A nanobody against a Bacteroidota helix-turn-helix protein

The target was a helix-turn-helix protein from Bacteroidota, with the sequence: MTNKKQINRLKIVLVEQNRTNKWLAEQLGKNITTVSRWCTNETQPAIETMIEIAGILKVDVRELLVSTKQENK

The starting design was a nanobody, with the sequence: QVQLQESGGGLVQAGGSLRLSCAASAAISSINDMGWYRQAPGKERAAAAAAFGGGLIYAADSVKGRFTISRDNAKNTVYLQMNSLKPEDTAVYYCAADDDYDGDFDYWGQGTQVTVSS

Computed backbone of the complex, before any changes:
Amino acid sequence: MTNKKQINRLKIVLVEQNRTNKWLAEQLGKNITTVSRWCTNETQPAIETMIEIAGILKVDVRELLVSTKQENK
Amino acid sequence: QVQLQESGGGLVQAGGSLRLSCAASAAISSINDMGWYRQAPGKERAAAAAAFGGGLIYAADSVKGRFTISRDNAKNTVYLQMNSLKPEDTAVYYCAADDDYDGDFDYWGQGTQVTVSS
């Protein structure tokens, strides 16, 4: 039984860089509620939007995703 | 509207420990993100540690391994355990909670002073 809750790390990266959801919404030209839903993992940005966000935040796009690496059994 | 009240600050020697507490007026189980920010004199307020919905945790590089954030839903309180304190940890520490509407940290306590002496 799988309980998947967290997909993106967008809010963590924003907090780490001392940036707000509102600021990111302005950078992207998006509604604040769209960004808020990404940050709570209620919805996910499209991959192209993730790449754009990574460019704005000057991070590798992989930093915006929770790692999926698993150890071998 | 959420009201937050910090406690547990004070003066401590370098290498010592403090535990900050933040009592909330609303059930913290209904609050998605909570965090501890700090502001040293002349510096911008910035996150020291935060707990996000779904169990993700942030800690600033300067405090990793030394500071631990936790929630106690039964006591309606979030804690910051600060170990191995350094003089550079001296700051006013603020508890913060996100706004349900925009997801930004819009609710803040009044702050508690932490002073770490040599």

Structures and outcomes alike were computed, and no binding was tested experimentally. Residues are numbered sequentially along each chain, not by an antibody scheme.

In the starting design, CDR2 residues F52, L56 and Y58 gathered around the target's helical I12, reaching its Q6, K11, V15 and E16 as well. In CDR3, Y101 and D102 lay against target I32, while D102, G103 and D104 hydrogen-bonded to the target around N21. Framework residues E44 and R45 hydrogen-bonded to target N18. All edits below were made in the binder.

1. D102H changed a CDR3 aspartate that rested on target I32 and hydrogen-bonded through its backbone to N21. Scored against the starting design, the mutant was predicted to bind worse and was dropped. Histidine kept the same contacts, so they do not explain the loss.

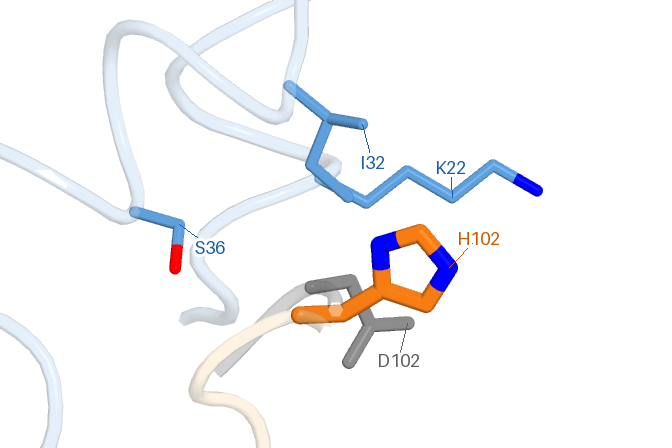
D102H near target K22, I32 and S36, with the old side chain in gray, the new in orange and target residues in blue. Throughout, dashed lines are the polar contacts of just the one model drawn; some don't hold up in repeat predictions, and the text doesn't count them.

2. L56R+D104L replaced a CDR2 leucine lying on target Q6 and I12, and a CDR3 aspartate that formed a salt bridge with target K11, touched T20 and hydrogen-bonded to the backbone of N21 and K22. Predicted binding shrank sharply. R56 added a hydrogen bond to target Q6, L104 settled against target K11, L14, T20 and N21, and binder D33 took over the salt bridge. Leucine's side chain cannot accept hydrogen bonds from the target backbone, a plausible cause, although the arginine may have contributed.

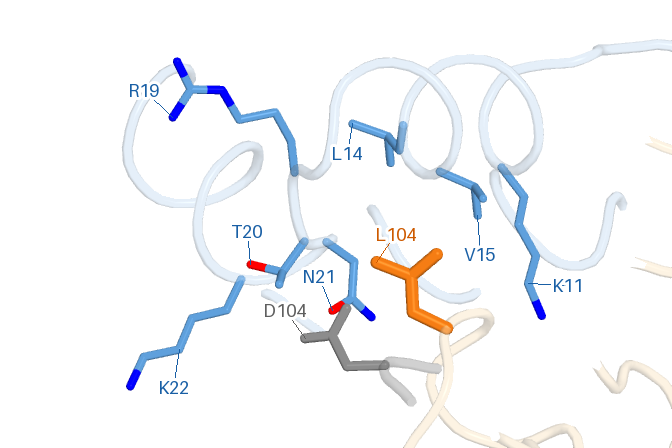
D104L among target K11, L14, T20, N21 and K22.

3. G103T+D104S altered the same aspartate and the adjacent glycine, whose backbone bonded to target K11 and N21. Given these edits, the binder was expected to bind far worse. The model could not place it reliably. A branched threonine may have strained the loop, or serine may have been a poor substitute for the carboxylate.

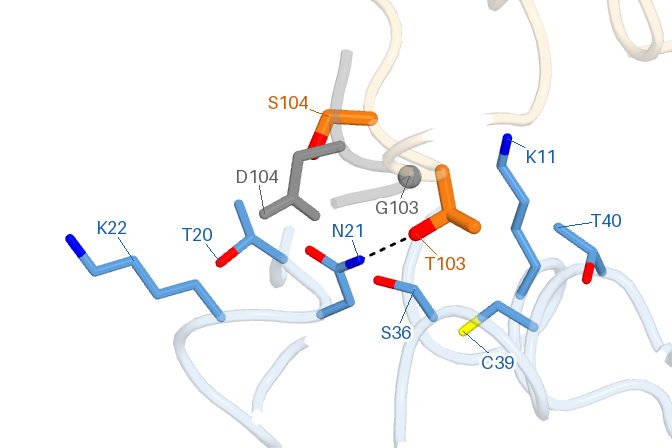
G103T+D104S near target K11, T20, N21 and K22.

4. F52L+L56Q edited CDR2, where the phenylalanine covered target K11, I12 and V15 and the leucine met Q6 and I12. The complex was predicted to be tighter than with the starting design, and this became the best design so far. L52 retained target K11 and I12 but gave up V15, and Q56 kept the leucine's partners. The contacts do not account for the gain, and neither edit could be credited alone.

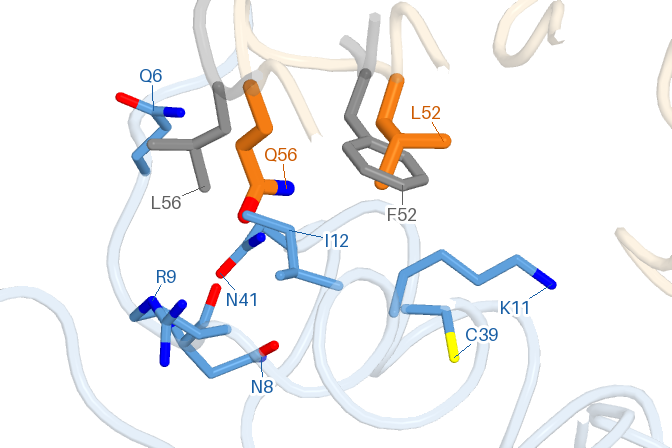
F52L+L56Q near target Q6, N8, K11 and I12.

5. Y58N+D104E exchanged the CDR2 tyrosine, then resting on target V15 and E16, and lengthened the aspartate that bonded to target K11, N21 and K22. The model indicated greatly impaired binding. No dependable arrangement of the complex emerged. Glutamate preserved the charge but may have overshot the target backbone, while asparagine offered none of the ring's broad surface.

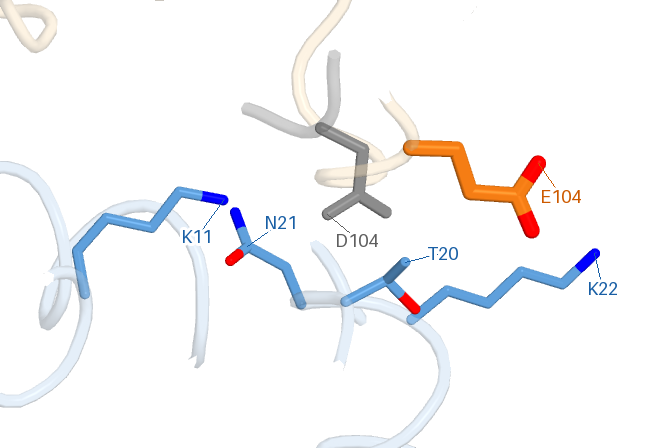
D104E near target K11, T20, N21 and K22.

6. S29R+Q56E+F105L changed a CDR1 serine with no lasting target contact, the glutamine on target Q6 and I12, and a CDR3 phenylalanine that grazed target K11 and V15. Against the best design so far, predicted binding was judged much worse. The binder's position became uncertain. Charge beside target I12 was one possible cause, but the three edits could not be separated.

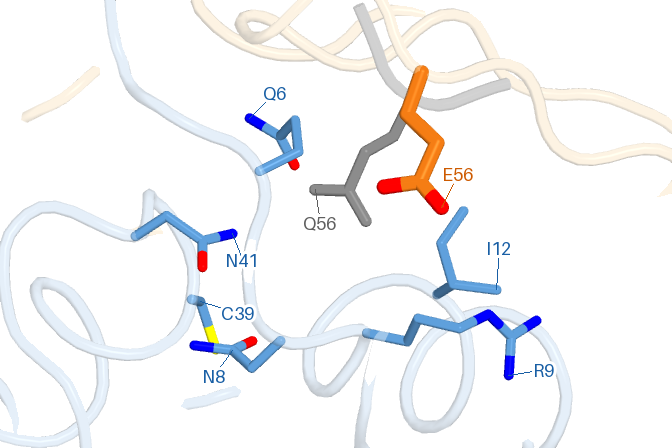
Q56E near target Q6, N8, R9 and I12.

7. G54N added a side chain to a CDR2 glycine that only brushed target T2 and Q6. Predicted binding grew, and the mutant became the best design so far. N54 lay against target K4, hydrogen-bonded to the backbone of K5 and used its own backbone to bond to Q6. Binder Q56 gained a bond to the target's N8 backbone and Y58 regained I12, while Y101 left target I32 and T33. The small amide probably secured CDR2 to the target's N-terminal loop, whose backbone offered polar partners.

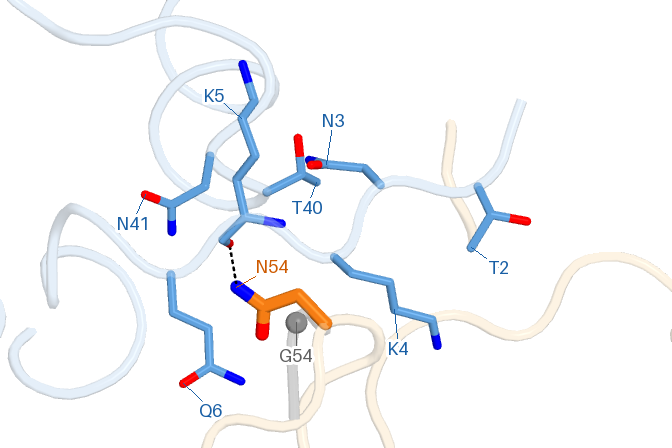
G54N near target K4, K5 and Q6.

8. N32Y+G53A+D102Y replaced a CDR1 asparagine and a CDR2 glycine, in faint contact with target T40 and K4 respectively, and the aspartate whose backbone bonded to target N21. So edited, the binder was expected to bind about as well as before, and the edits were not kept. Y32 and A53 found no steady partners. Y102 covered target I32 and T33 and added a backbone bond to S36, but any benefit was either small or offset by the other edits.

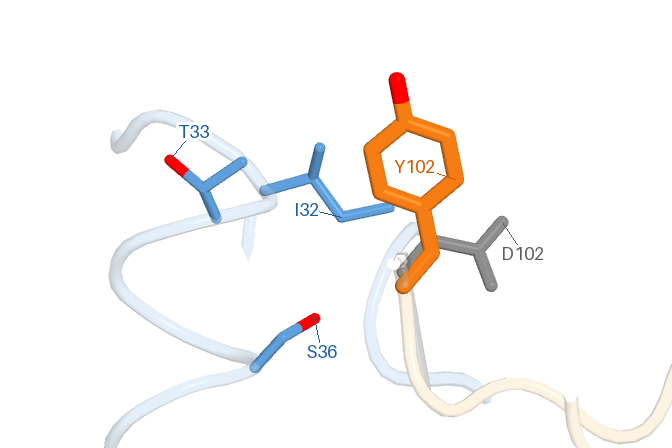
D102Y near target I32, T33 and S36.

9. G55I+D100L+G103L placed aliphatic side chains at a CDR2 glycine skimming target Q6, a CDR3 aspartate skimming S36, and the glycine bonded to target K11 and N21. The modelled complex was far looser than with the best design so far. Its geometry could not be established. Glycine permits backbone conformations that bulkier residues resist, so either loop may have been distorted.

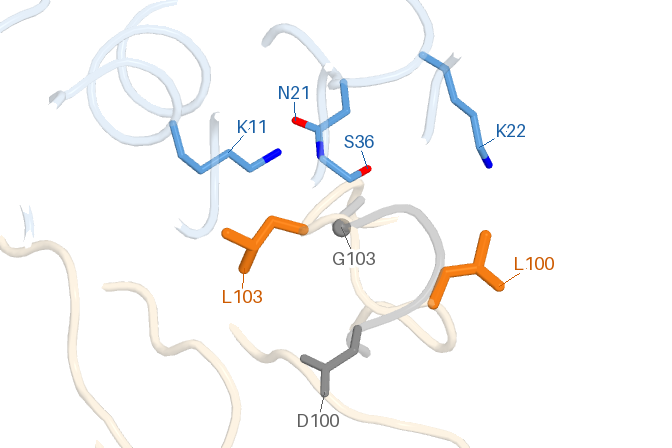
D100L+G103L near target K11, N21, K22 and S36.

10. D100N removed the charge from the aspartate that lightly touched target S36. The model indicated essentially unaltered binding, and the edit was not retained. Asparagine made the same marginal contact, suggesting that this charge mattered little.

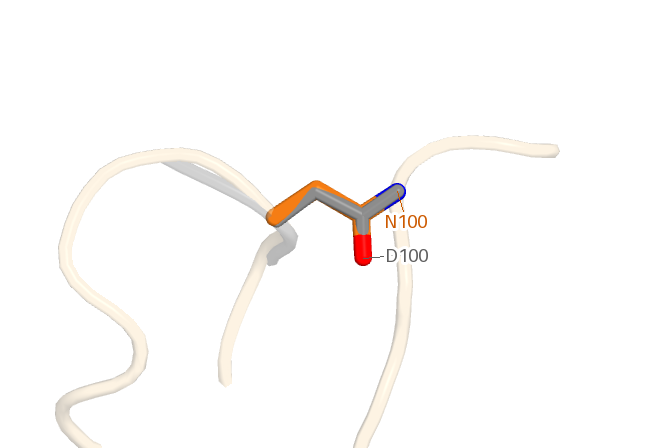
D100N, with no target residue close enough to be drawn.

11. Q56E, now alone, changed the glutamine that lay on target Q6 and I12 and bonded to the backbone of N8. Compared with the best design so far, predicted binding was judged far worse. Glutamate kept the packing but lost the hydrogen bond. It has nearly the same shape, but cannot donate as an amide does, and its charge was probably costly to shelter from water beside target I12. This edit may also have been enough to account for mutant 6.

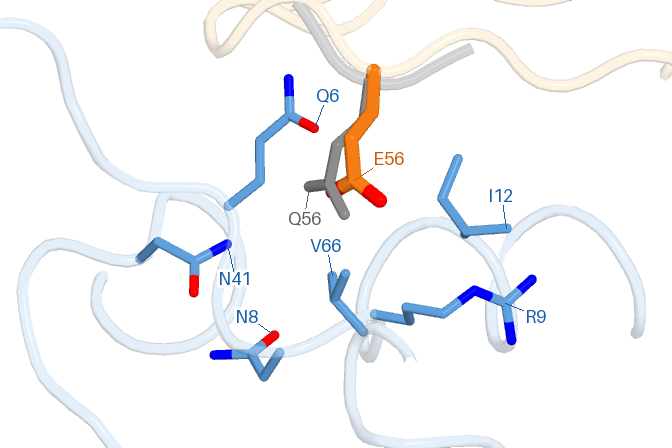
Q56E near target Q6, N8, R9 and I12.

12. I57T+Y101A trimmed a CDR2 isoleucine and a CDR3 tyrosine that at this stage only grazed target I12 and S36, respectively. Predicted binding persisted at about the same strength, and the best design so far stood. Both replacements kept those faint contacts, so the larger side chains had apparently contributed little.

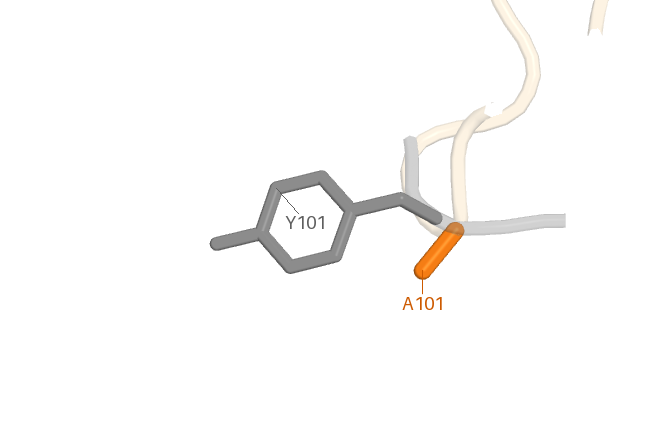
Y101A, with no target residue near enough to appear.

13. N54W+D102I replaced the asparagine engaged with target K4, K5 and Q6, and the aspartate bonded through its backbone to target N21. With this pair, the binder was expected to bind much worse. W54 still touched target K4 but turned to N41 and the backbone of T40, abandoning the bonds to K5 and Q6. Binder Q56 switched its bond from target N8 to Q6. I102 kept the N21 bond and added contacts with target S36 and I32. The disturbance of CDR2 was the likelier cause, though it was not isolated.

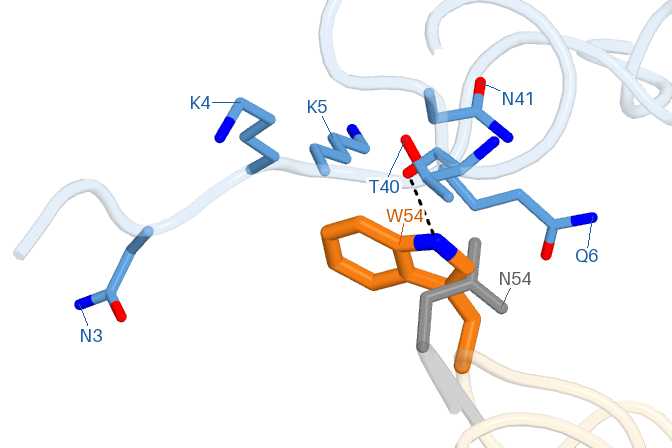
N54W near target K4, K5, Q6, T40 and N41.

14. L52K+N54S+D100R edited the leucine on target K11 and I12, the asparagine bonded to K5 and Q6, and the aspartate at the edge of S36. The complex was predicted to be much looser than with the best design so far. The model found no trustworthy placement. A lysine beside target K11 may have been repelled, and serine may have been too short to reach the K5 backbone.

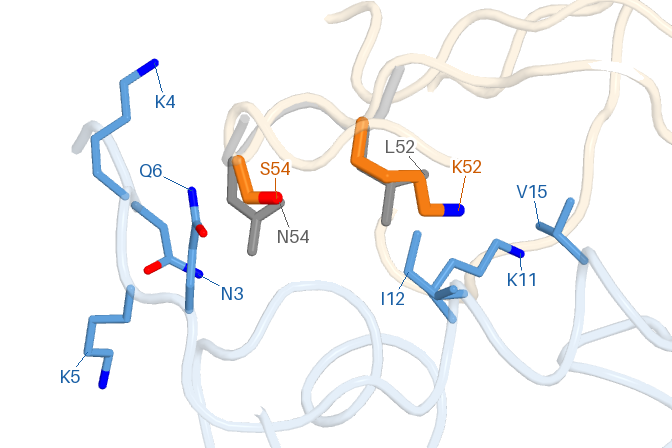
L52K+N54S laid onto the earlier design's pose, near target K4, K5, Q6, K11 and I12.

15. D33I changed a CDR1 aspartate that made only slight contact with target K11. The model indicated impaired binding. Isoleucine packed against that lysine, but the added contact probably did not repay the loss of a nearby complementary charge.

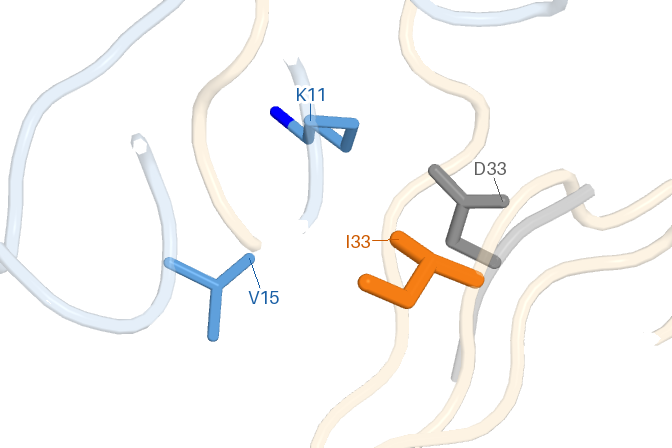
D33I near target K11 and V15.

16. N32Y+N54Y put tyrosines in place of the asparagine grazing target T40 and the one engaged with target K4, K5 and Q6. Scored against the best design so far, the mutant was predicted to bind far worse. Y32 rested on target T40, and Y54 met K4, T40 and N41, bonding to the T40 backbone. As with tryptophan, the bonds from position 54 to target K5 and Q6 vanished, and binder Q56 traded target N8 for Q6. Since N32Y had been tolerated among the edits of mutant 8, the ring at 54 was the stronger suspect.

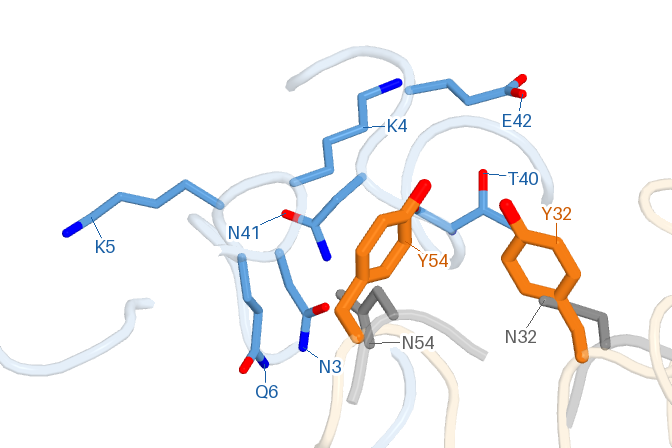
N32Y+N54Y near target K4, K5, Q6, T40 and N41.

17. G53L+Q56N+Y58R changed the glycine brushing target K4, the glutamine contacting Q6, N8 and I12, and the tyrosine spanning I12, V15 and E16. Predicted binding fell steeply. No reliable complex was obtained. Shortening the amide and replacing the ring may both have uncovered target I12, and leucine may have crowded the loop.

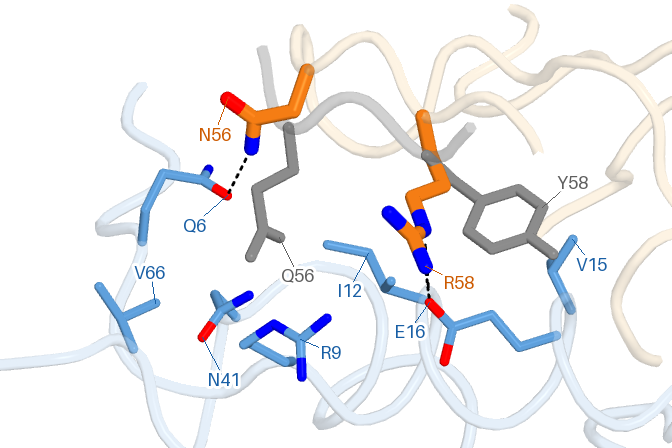
Q56N+Y58R near target Q6, I12, V15 and E16.

18. Y58N, by itself, removed the ring that lay across target I12, V15 and E16. Given this edit, the binder was expected to bind far worse. Again it could not be positioned with confidence. A short polar side chain presumably could not cover this largely hydrophobic helix face. The same loss could explain mutant 5, leaving the effect of D104E unknown.

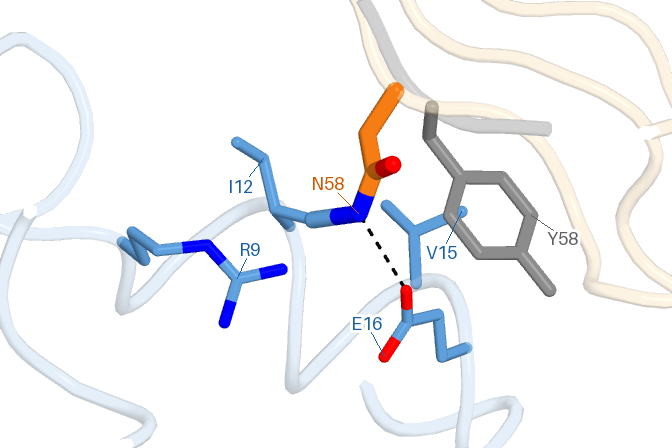
Y58N near target I12, V15 and E16.

19. D98N+Y101R+D102Y edited CDR3 at an aspartate and a tyrosine that marginally touched target K11 and S36, respectively, and at the aspartate whose backbone bonded to target N21. The modelled complex was tighter than with the best design so far, and all three edits were kept. N98 stayed peripheral, the backbones of binder D100 and R101 bonded to target S36, and Y102 covered target I32 and T33 while keeping its N21 bond. Binder G103 lost its bond to target N21, and D104 lost its salt bridge to K11. A better seating of the loop on the target's I32–S36 helix may have outweighed these losses, but no single edit could be credited, particularly as D102Y had brought no net gain in mutant 8.

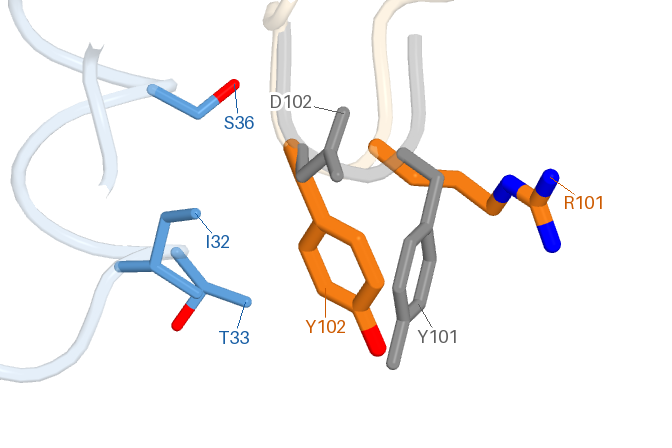
Y101R+D102Y near target I32, T33 and S36.

The best design overall was mutant 19, which carried F52L+G54N+L56Q+D98N+Y101R+D102Y. It was predicted to bind far better than the starting design, with a confidently modelled interface, although binder D61 lay close to the like-charged target E16. Its sequence was: QVQLQESGGGLVQAGGSLRLSCAASAAISSINDMGWYRQAPGKERAAAAAALGNGQIYAADSVKGRFTISRDNAKNTVYLQMNSLKPEDTAVYYCAANDDRYGDFDYWGQGTQVTVSS

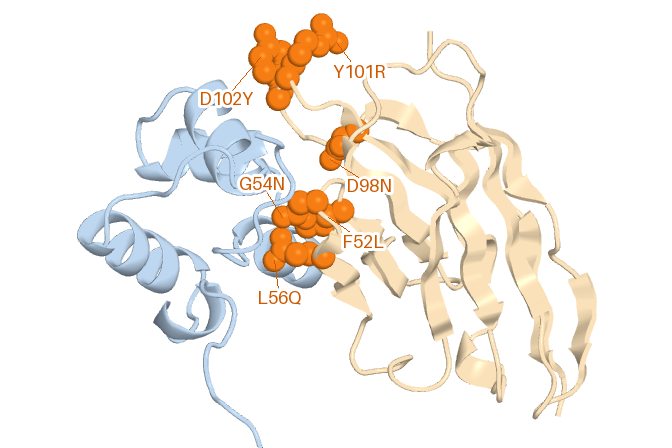
The whole final complex, with the target in pale blue, the binder in pale orange and side chains that differ from the start as orange spheres.

On this target, the predictions favored a CDR2 that combined hydrophobic cover with neutral amides. Leucine at binder position 52 and tyrosine at 58 covered the helix face from target K11 to E16, while asparagine at 54 and glutamine at 56 bonded to the backbone of the target's N-terminal loop. Framework E44 and R45, never edited, held target N18.

In CDR3, the predictions favored backbone bonds from positions 100 and 101 to target S36, with tyrosine at 102 over I32 and T33. They also supported keeping glycine at 103 and aspartate at 104, although these were only ever changed alongside other edits. The bonds from D104 to the backbone of target N21 and K22 survived in the final design, whereas its salt bridge was dispensable. The side chains at binder 57, 100 and 101 tolerated some change.

The clearest things to avoid were glutamate at binder position 56 and asparagine at 58, followed by isoleucine at 33 and histidine at 102. Large rings at 54 were also disfavored, on the evidence of paired edits: they found new contacts, but at the expense of the hydrogen bonds that appeared to hold CDR2 in place.